An aspartate on a helix was the residue to watch at this site. It sat beside a lysine, so a binder reaching for its negative charge had a positive charge to deal with next door. The target was a DUF1893 domain-containing protein from a Clostridiales bacterium, and the binder was a nanobody.

Target sequence: MRDLEIATERLKQSSHSLVIAKQGRILMSRQDGGIRPLFNTLSELGEDMRGSCVADKVIGKAAAALCVLGGVKGVYTPVMSRDAKGLLADNGIIHSTTLLVPGILNKDRSDLCPLEKLTADTDDYKDIYSIVKEFLGRPI

Starting nanobody sequence: QVQLQESGGGLVQAGGSLRLSCAVSGITFSKLVMYWYRQAPGKQRELVAIIAKKGSTDYADSAKGRFTISRDNTKNTVYLQMDNLKPEDTAVYYCNANRRLTHYWGQGTQVTVSS

Co-folded model of the target and the binder:
């Protein structure tokens, strides 16, 4: 998949944490970590995100749900959670990872990251989107 | 019809405590993720705490260690226990629920912390 290779190579060869490719070109890249860049991209690109490929430094369940909602066709990450893999597979998204982990840890590595814990009870990507939105603190 | 009703606000001196409640009706409470927000005069609304369906919690840095969110699914109620209150905690506190892409808001309860 050409777009997935383009996004993956850019991610590996740069300081970027998020790269999105479509139709042979980079649509978007970000250096900021966490889920906020991907969340913002969903609204900024809108329909342009549909059919794109995403490379991100870490994909947990919450990030996978955003990719499903955005209509992404392929995902690469060096680190993917087991729940993220399941959600991407269930929604027909091609995915590749270097390391599959049980869950994404917080920066202390003492517990799961907050979004992994908050989303543990659901595989409904619309519920997960709403959890992420409220977690980031934006009112509707 | 879904209804969220906050209560327990009021005037309290710095260092004091308050317990806010939010009673939920018209929807299956056990399926909701519940949130507390606050909005101080002249400031944007900010997240205070989250509690997931089965009780996992997260807090804003400003609330961590002082505030505790909890839920009682038998009473369809979410709580915010606020300890060691400071004048900076003065705000209208809002209860919020999410189910899929639908959001439900309460009308808010005023908390005023005097020095």
């Amino acid at each position: 998949m050409r777009d997935l290779e383009i996004a993956t190579e850019r991610l590996k060869q740069s300081s970027h944490s998020l790269v999105i490719a479509k139709q042979g070109r980079i649509l978007m890249s970000r250096q900021d970590g966490g889920i906020r860049p991907l969340f913002n991209t969903l609204s900024e690109l809108g329909e342009d995100m549909r059919g794109s490929c995403v490379a991100d430094k870490v994909i947990g369940k919450a990030a996978a749900a955003l990719c499903v909602l955005g209509g992404v066709k392929g995902v690469y990450t060096p680190v993917m959670s087991r729940d993220a893999k399941g959600l991407l597979a269930d929604n027909g998204i091609i995915h590749s990872t270097t390391l599959l982990v049980p869950g994404i840890l917080n920066k202390d590595r003492s517990d799961l990251c907050p979004l992994e814990k908050l989303t543990a009870d659901t595989d409904d990507y619309k519920d997960i989107y709403s959890i992420v939105k409220e977690f980031l603190g934006r009112p509707i | 019809q879904v209804q969220l009703q906050e209560s327990g606000g009021g005037l309290v001196q710095a260092g004091g405590s308050l317990r806010l409640s939010c009673a939920v009706s018209g929807i299956t409470f056990s399926k909701l993720v519940m949130y507390w927000y606050r909005q101080a005069p002249g400031k944007q609304r900010e997240l205070v705490a989250i509690i997931a369906k089965k009780g996992s919690t997260d807090y804003a840095d400003s609330a961590k260690g002082r505030f505790t969110i909890s839920r009682d699914n038998t009473k369809n109620t979410v709580y915010l226990q606020m300890d060691n209150l400071k004048p900076e905690d003065t705000a209208v506190y809002y209860c919020n629920a999410n189910r899929r892409l639908t959001h439900y808001w309460g009308q808010g309860t005023q908390v005023t912390v005097s020095s």

The aspartate is the target's Asp127 and the lysine its Lys126. In the starting model, Lys53 and Arg99 of the binder both formed salt bridges with Asp127. Arg100 paired with the target's Asp124 while lying close to Lys126. Elsewhere, Ile50 covered the target's Leu118 and Phe135, and Tyr35, Tyr37 and His103 gathered around its Glu134. Residues were numbered sequentially along each chain.

Everything reported here, structures and outcomes alike, was computed; nothing was measured.

## Mutant 1: Y35G, N96L, N98L

Three changes were made to the starting design. Tyr35, in CDR1, lay against the target's Glu134. In CDR3, Asn96 made only slight contact with Glu134, and Asn98 rested on Ser130.

Within the binder, these changes together were predicted to decrease affinity for the target, so the starting design remained the best design so far. The model could not place the new side chains reliably. Glycine has no side chain to cover Glu134, and leucine offers nothing polar to Ser130; either may have contributed.

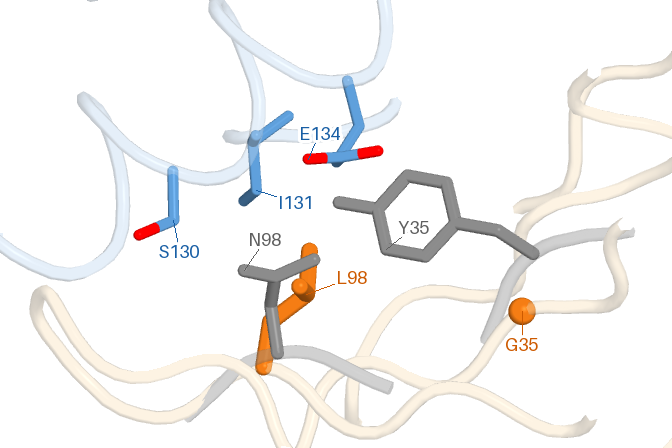
Close-up of Y35G and N98L, with the old side chains in gray, the new ones in orange and the target's Ser130, Ile131 and Glu134 in blue. In every panel, a dashed line is a polar contact in that particular model; some don't hold up in repeat predictions, and the text doesn't count them.

## Mutant 2: Y35R, K54H, N98H

Tyr35 and Asn98 were changed again, with the same starting contacts at Glu134 and Ser130. The third change was at Lys54 in CDR2, which packed against the target's Asp121 and hydrogen-bonded to it through its own backbone.

In silico, this variant's affinity declined sharply relative to the best design so far, which was kept. No dependable contacts could be read for the three new residues. Arginine could in principle have attracted Glu134, so charge alone does not account for the result, and the three effects cannot be separated.

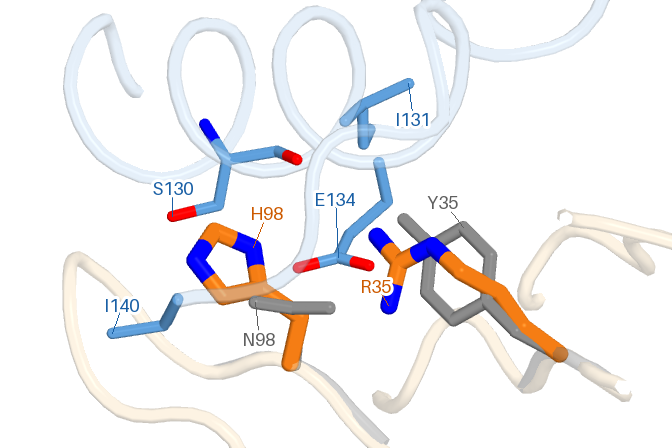
Close-up of Y35R and N98H, laid onto the earlier design's pose, with the target's Ser130, Ile131, Glu134 and Ile140.

## Mutant 3: I50V

This was a single change. Ile50, in CDR2, packed on the target's Leu118 and Phe135, a greasy patch.

In terms of predicted binding, I50V was a large step backward from the best design so far, and it was not carried forward. The valine had no well-defined position in the model. Valine is just as nonpolar but slightly smaller, so the likely loss was contact area against Leu118 and Phe135.

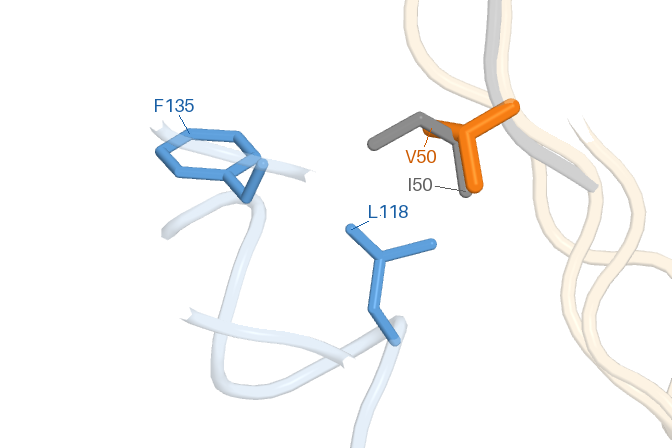
Close-up of I50V, laid onto the earlier design's pose, with the target's Leu118 and Phe135.

## Mutant 4: S56A

Ser56, in CDR2, sat against the target's Lys117. The change removed its hydroxyl group and nothing else.

Predicted binding to the target after S56A improved, tentatively, and this mutant became the best design so far. Ala56 still packed on Lys117, and elsewhere the binder's Arg99 gained a salt bridge with the target's Asp124. A small nonpolar side chain probably suited the carbon chain of Lys117, though the Arg99 contact may have mattered as well.

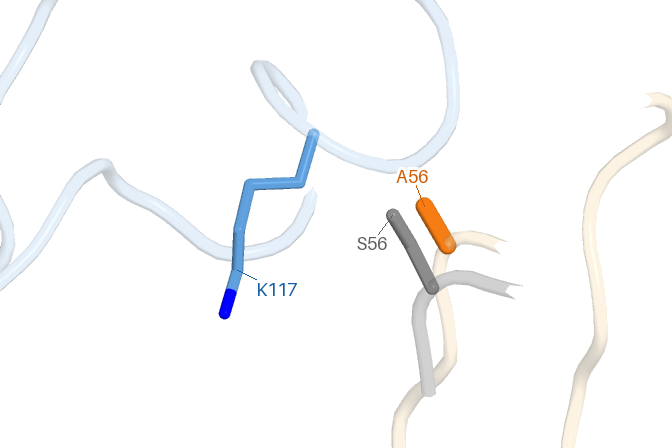
Close-up of S56A beside the target's Lys117.

## Mutant 5: V33I, K53S, N98V

The next changes were made on the S56A design. Val33, in CDR1, packed on the target's Ile131. Lys53, in CDR2, lay against Asp121 in this model, and Asn98 just grazed Ser130.

This variant was thought to leave the binder much less able to bind the target, so S56A stayed the best design so far. None of the three new side chains settled into a believable pose. K53S took away a positive charge from an acidic neighborhood, a plausible cost, but the other two changes could share the blame.

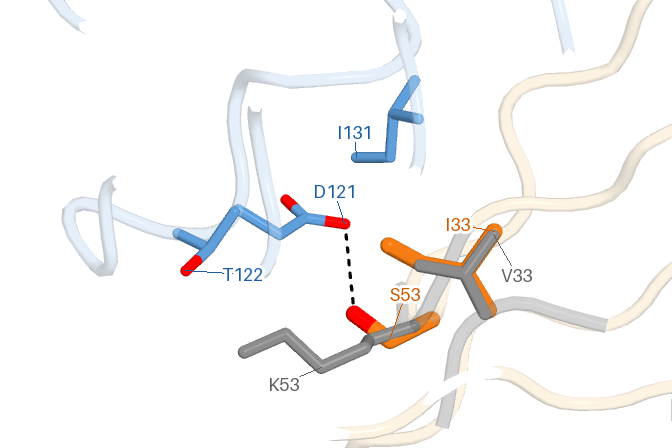
Close-up of V33I and K53S, with the target's Asp121, Thr122 and Ile131.

## Mutant 6: V33I, Y59L, R99Y

V33I was tried again in different company. Val33 packed on Ile131; Tyr59, in CDR2, hydrogen-bonded through its backbone to the target's Arg138; and Arg99, in CDR3, made salt bridges with Asp124 and Asp127.

Honestly, the mutant looked like an improvement in predicted binding, and all three changes were carried forward. Ile33 touched both Asp127 and Ile131. Against that, Leu59 had no steady partner, Tyr99 only brushed Asp127, and Ala56 lost its contact with Lys117. The contacts do not explain the gain, and no single change can be credited with it.

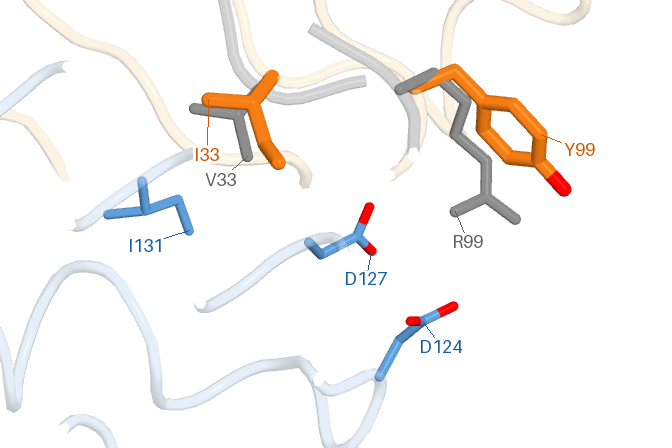
Close-up of V33I and R99Y, with the target's Asp124, Asp127 and Ile131.

## Mutant 7: Y99R

This change put arginine back at position 99 of the new best design. Tyr99 had only light contact with the target's Asp127.

Within the binder, Y99R was predicted not to alter affinity for the target, and the best design so far stayed as it was. Arg99 also met Asp127 only lightly, and its earlier salt bridges did not return. With so little contact either way, the side chain at this position probably mattered little.

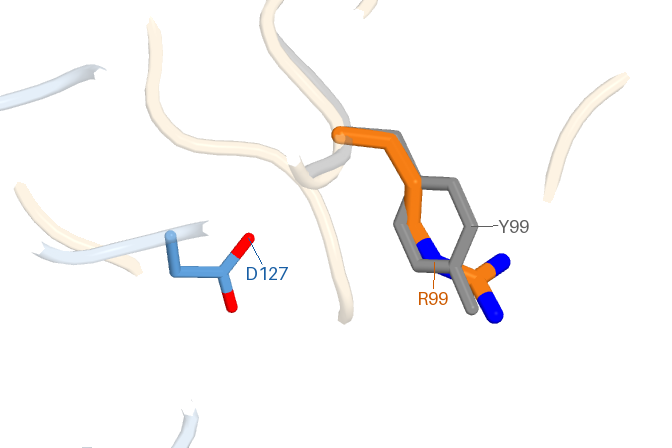
Close-up of Y99R beside the target's Asp127.

## Mutant 8: N98Q

Asn98, in CDR3, made faint contacts with the target's Asp127, Ser130 and Ile131. Glutamine carries the same amide group on a longer side chain.

In silico, the N98Q variant's affinity was on par with the best design so far, which was retained. Gln98 packed more definitely on Ser130. The chemistry was nearly the same, which probably explains the small effect.

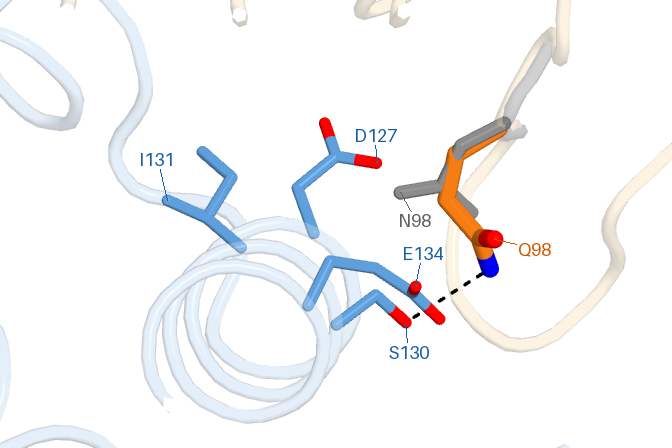
Close-up of N98Q, with the target's Asp127, Ser130, Ile131 and Glu134.

## Mutant 9: N98V, L101K, H103S

All three changes fell in CDR3. Asn98 had the faint contacts just described. Leu101 packed on the target's Lys126 and Tyr129, and His103 packed on Glu134 and hydrogen-bonded to it.

In terms of predicted binding, this mutant was a large step backward from the best design so far, and it was dropped. The new residues had no trustworthy placement. L101K would set a positive charge near Lys126, a likely source of repulsion, but the other changes also removed polar or packing contacts.

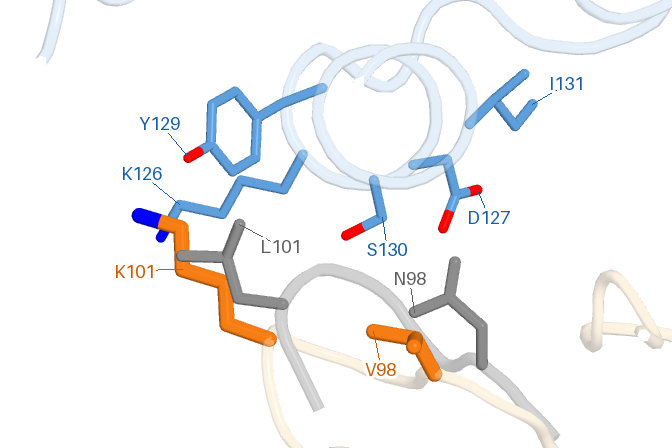
Close-up of N98V and L101K, laid onto the earlier design's pose, with the target's Lys126, Asp127, Tyr129, Ser130 and Ile131.

## Mutant 10: N98Q, Y99R, R100G

Two earlier changes returned with a new one. Asn98 and Tyr99 had only weak contacts. Arg100 made a salt bridge with the target's Asp124, lay close to the like-charged Lys126, and hydrogen-bonded through its backbone to Asp127 and Ser130.

Predicted binding to the target after these changes was unchanged, tentatively, so the best design so far stood. Gly100 kept both backbone hydrogen bonds. Gln98 bonded to the backbone of Asp127 and packed on Ser130, while Arg99 still only skimmed Asp127. Losing the Asp124 salt bridge may have been offset by relief from Lys126.

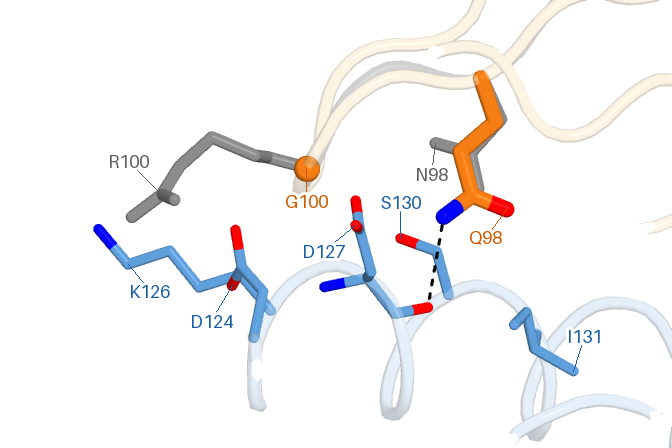
Close-up of N98Q and R100G, with the target's Asp124, Lys126, Asp127, Ser130 and Ile131.

## Mutant 11: I33V, L59Y, N98Q

Two of these changes restored starting residues. Ile33 packed on the target's Asp127 and Ile131, Leu59 had no steady contact, and Asn98 touched its neighbors lightly.

The variant was thought to leave this binder better able to bind the target, and it became the best design so far. Val33 kept Ile131, and Tyr59 regained its backbone hydrogen bond to Arg138. Gln98 hydrogen-bonded to both the backbone and side chain of Asp127, and Lys53 gained a backbone hydrogen bond to Asp121. More polar contacts may explain the gain, but N98Q alone had been neutral, so the credit belongs to the set.

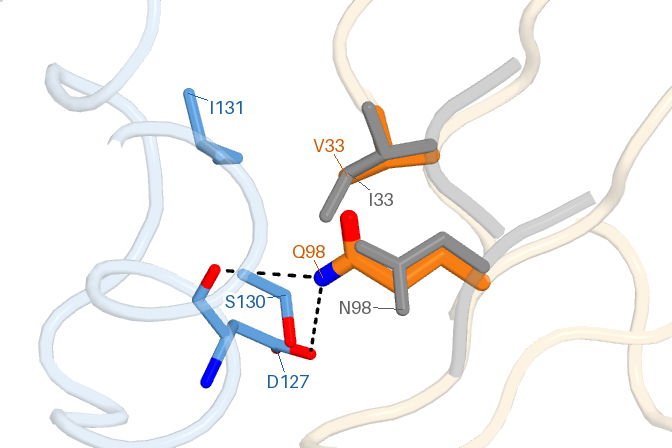
Close-up of I33V and N98Q, with the target's Asp127, Ser130 and Ile131.

## Mutant 12: K54I, D58G, Y59F

This mutant changed three CDR2 residues. Lys54 packed on the target's Asp121 and bonded to it through its backbone. Asp58 packed on Leu118 and made a salt bridge with Arg138, to which Tyr59 also bonded through its backbone.

Honestly, the mutant looked like a large step backward in predicted binding, and the best design so far was kept. The model left the new contacts unresolved. K54I and D58G each removed a charge that faced an opposite one, a likely but unseparated cause.

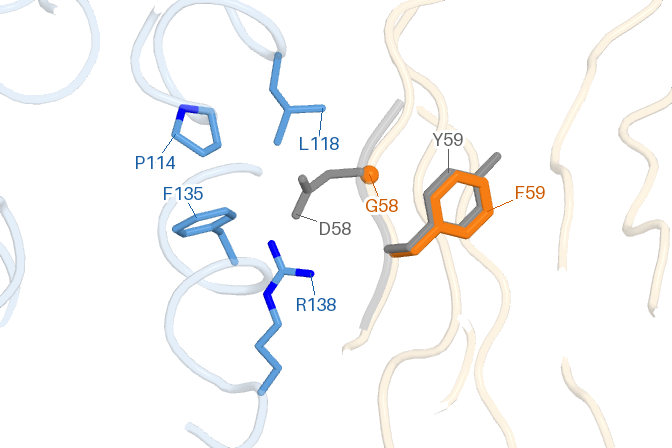
Close-up of D58G and Y59F, laid onto the earlier design's pose, with the target's Pro114, Leu118, Phe135 and Arg138.

## Mutant 13: A56Y

Ala56 was again packed on the target's Lys117. The single change replaced it with a large aromatic residue.

Within the binder, A56Y was predicted to decrease affinity for the target sharply, and alanine was retained. Tyr56 found no convincing position. The likeliest reason is size: the space that accepted serine and alanine may not have room for tyrosine.

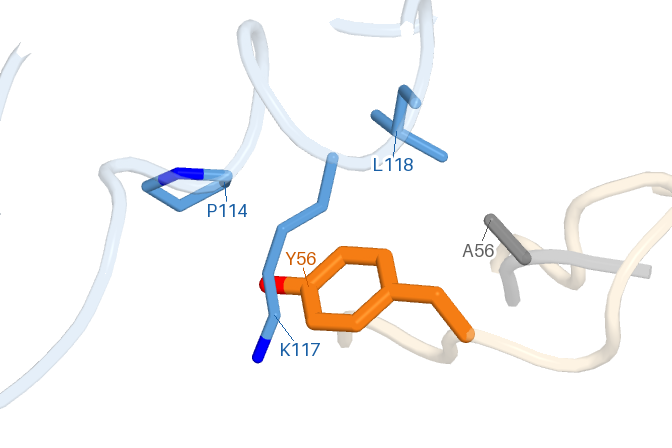
Close-up of A56Y, with the target's Pro114, Lys117 and Leu118.

## Mutant 14: A52S, D58E, L101R

Ala52, in CDR2, packed on the target's Leu118. Asp58 packed there too and held its salt bridge with Arg138, while Leu101 covered Lys126 and Tyr129.

In silico, this variant's affinity declined relative to the best design so far, which was unchanged. Ser52 hydrogen-bonded to Asp121. Glu58 packed on Pro114, Leu118 and Phe135 but lost the salt bridge, and Arg101 still packed on Lys126 and Tyr129. The lost charge pairing and a new positive charge beside Lys126 are both plausible costs.

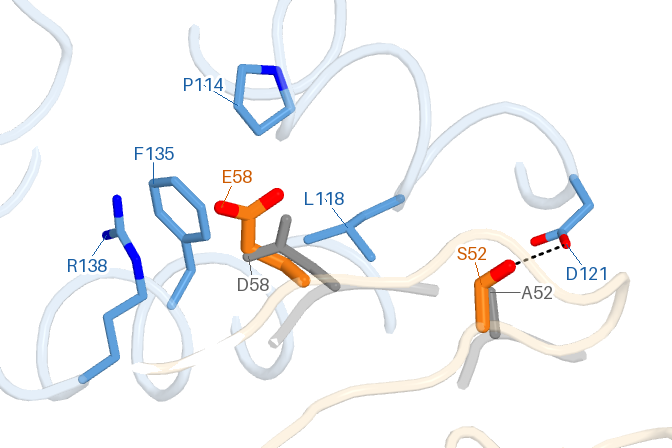
Close-up of A52S and D58E, with the target's Pro114, Leu118, Asp121, Phe135 and Arg138.

## Mutant 15: K54Q, A56Q, H103Y

Lys54 had its packing and backbone bond at the target's Asp121, Ala56 sat on Lys117, and His103 packed on Glu134.

In terms of predicted binding, this mutant was a large step backward from the best design so far, and none of it was kept. Again, the new side chains could not be located with confidence. Gln56 is bulkier than alanine, and K54Q gave up a positive charge near Asp121; either could have hurt.

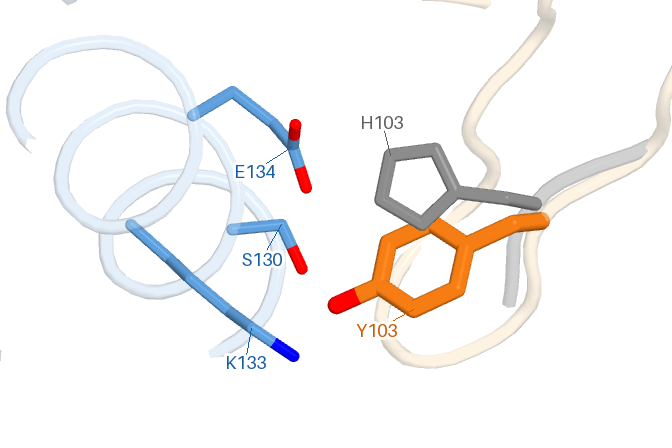
Close-up of H103Y, laid onto the earlier design's pose, with the target's Ser130, Lys133 and Glu134.

## Mutant 16: L101E

Leu101 packed on the target's Lys126 and Tyr129. This single change gave it a negative charge.

Predicted binding to the target after L101E was greatly reduced, tentatively, and leucine stayed. Glu101 had no reliable pose. Attraction to Lys126 was possible in principle, so the likelier problem was the loss of a nonpolar side chain.

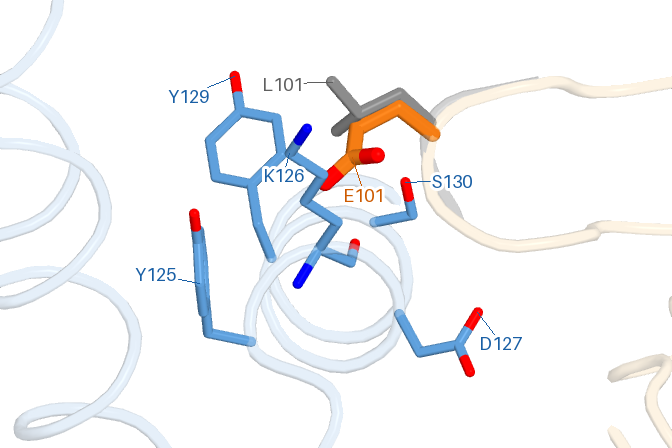
Close-up of L101E, laid onto the earlier design's pose, with the target's Tyr125, Lys126, Asp127, Tyr129 and Ser130.

## The final design

The overall best was mutant 11. It differed from the starting design by S56A, N98Q and R99Y, and was predicted to bind far better, with moderate confidence in its modelled interface.

Final nanobody sequence: QVQLQESGGGLVQAGGSLRLSCAVSGITFSKLVMYWYRQAPGKQRELVAIIAKKGATDYADSAKGRFTISRDNTKNTVYLQMDNLKPEDTAVYYCNAQYRLTHYWGQGTQVTVSS

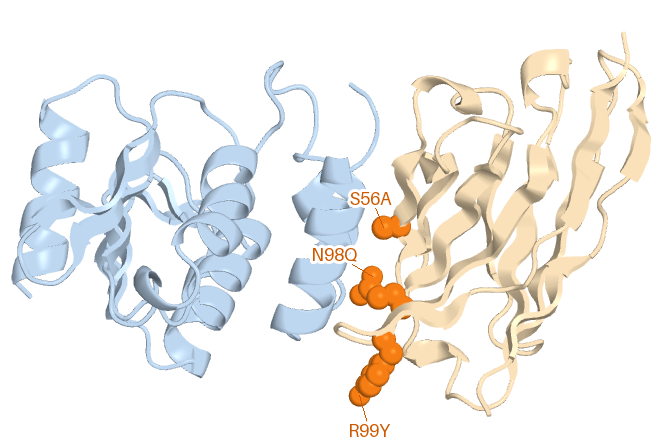
The whole final complex, with the target in pale blue, the binder in pale orange and the side chains that differ from the start shown as orange spheres.

## What this target wants from a binder

The predictions favor a nonpolar core with matched charges around it. The clearest lessons come from single changes. Position 50 wants isoleucine against the target's Leu118, since even valine was costly. Position 101 wants leucine on Lys126 and Tyr129: glutamate failed alone, and lysine and arginine failed in company. Position 56 wants a small residue beside Lys117; alanine was favored over serine, and tyrosine was strongly disfavored.

Other lessons are less certain because changes came together. Lysines at 53 and 54 suit the acidic surface around Asp121 and Asp127, and aspartate at 58 suits Arg138. Tyr35 and His103 appear worth keeping near Glu134, as every replacement tried there came in a losing set. Position 98 seems to want an amide side chain: asparagine and glutamine both served, while leucine, valine and histidine appeared only in losing sets.

Some positions looked forgiving. Tyrosine and arginine were equivalent at 99, and glycine at 100 cost nothing visible while the backbone bonds to Asp127 and Ser130 survived. Valine or isoleucine at 33, and tyrosine or leucine at 59, remain unsettled. What the predictions advise avoiding is bulk at 56, charge at 101 and any trimming at 50.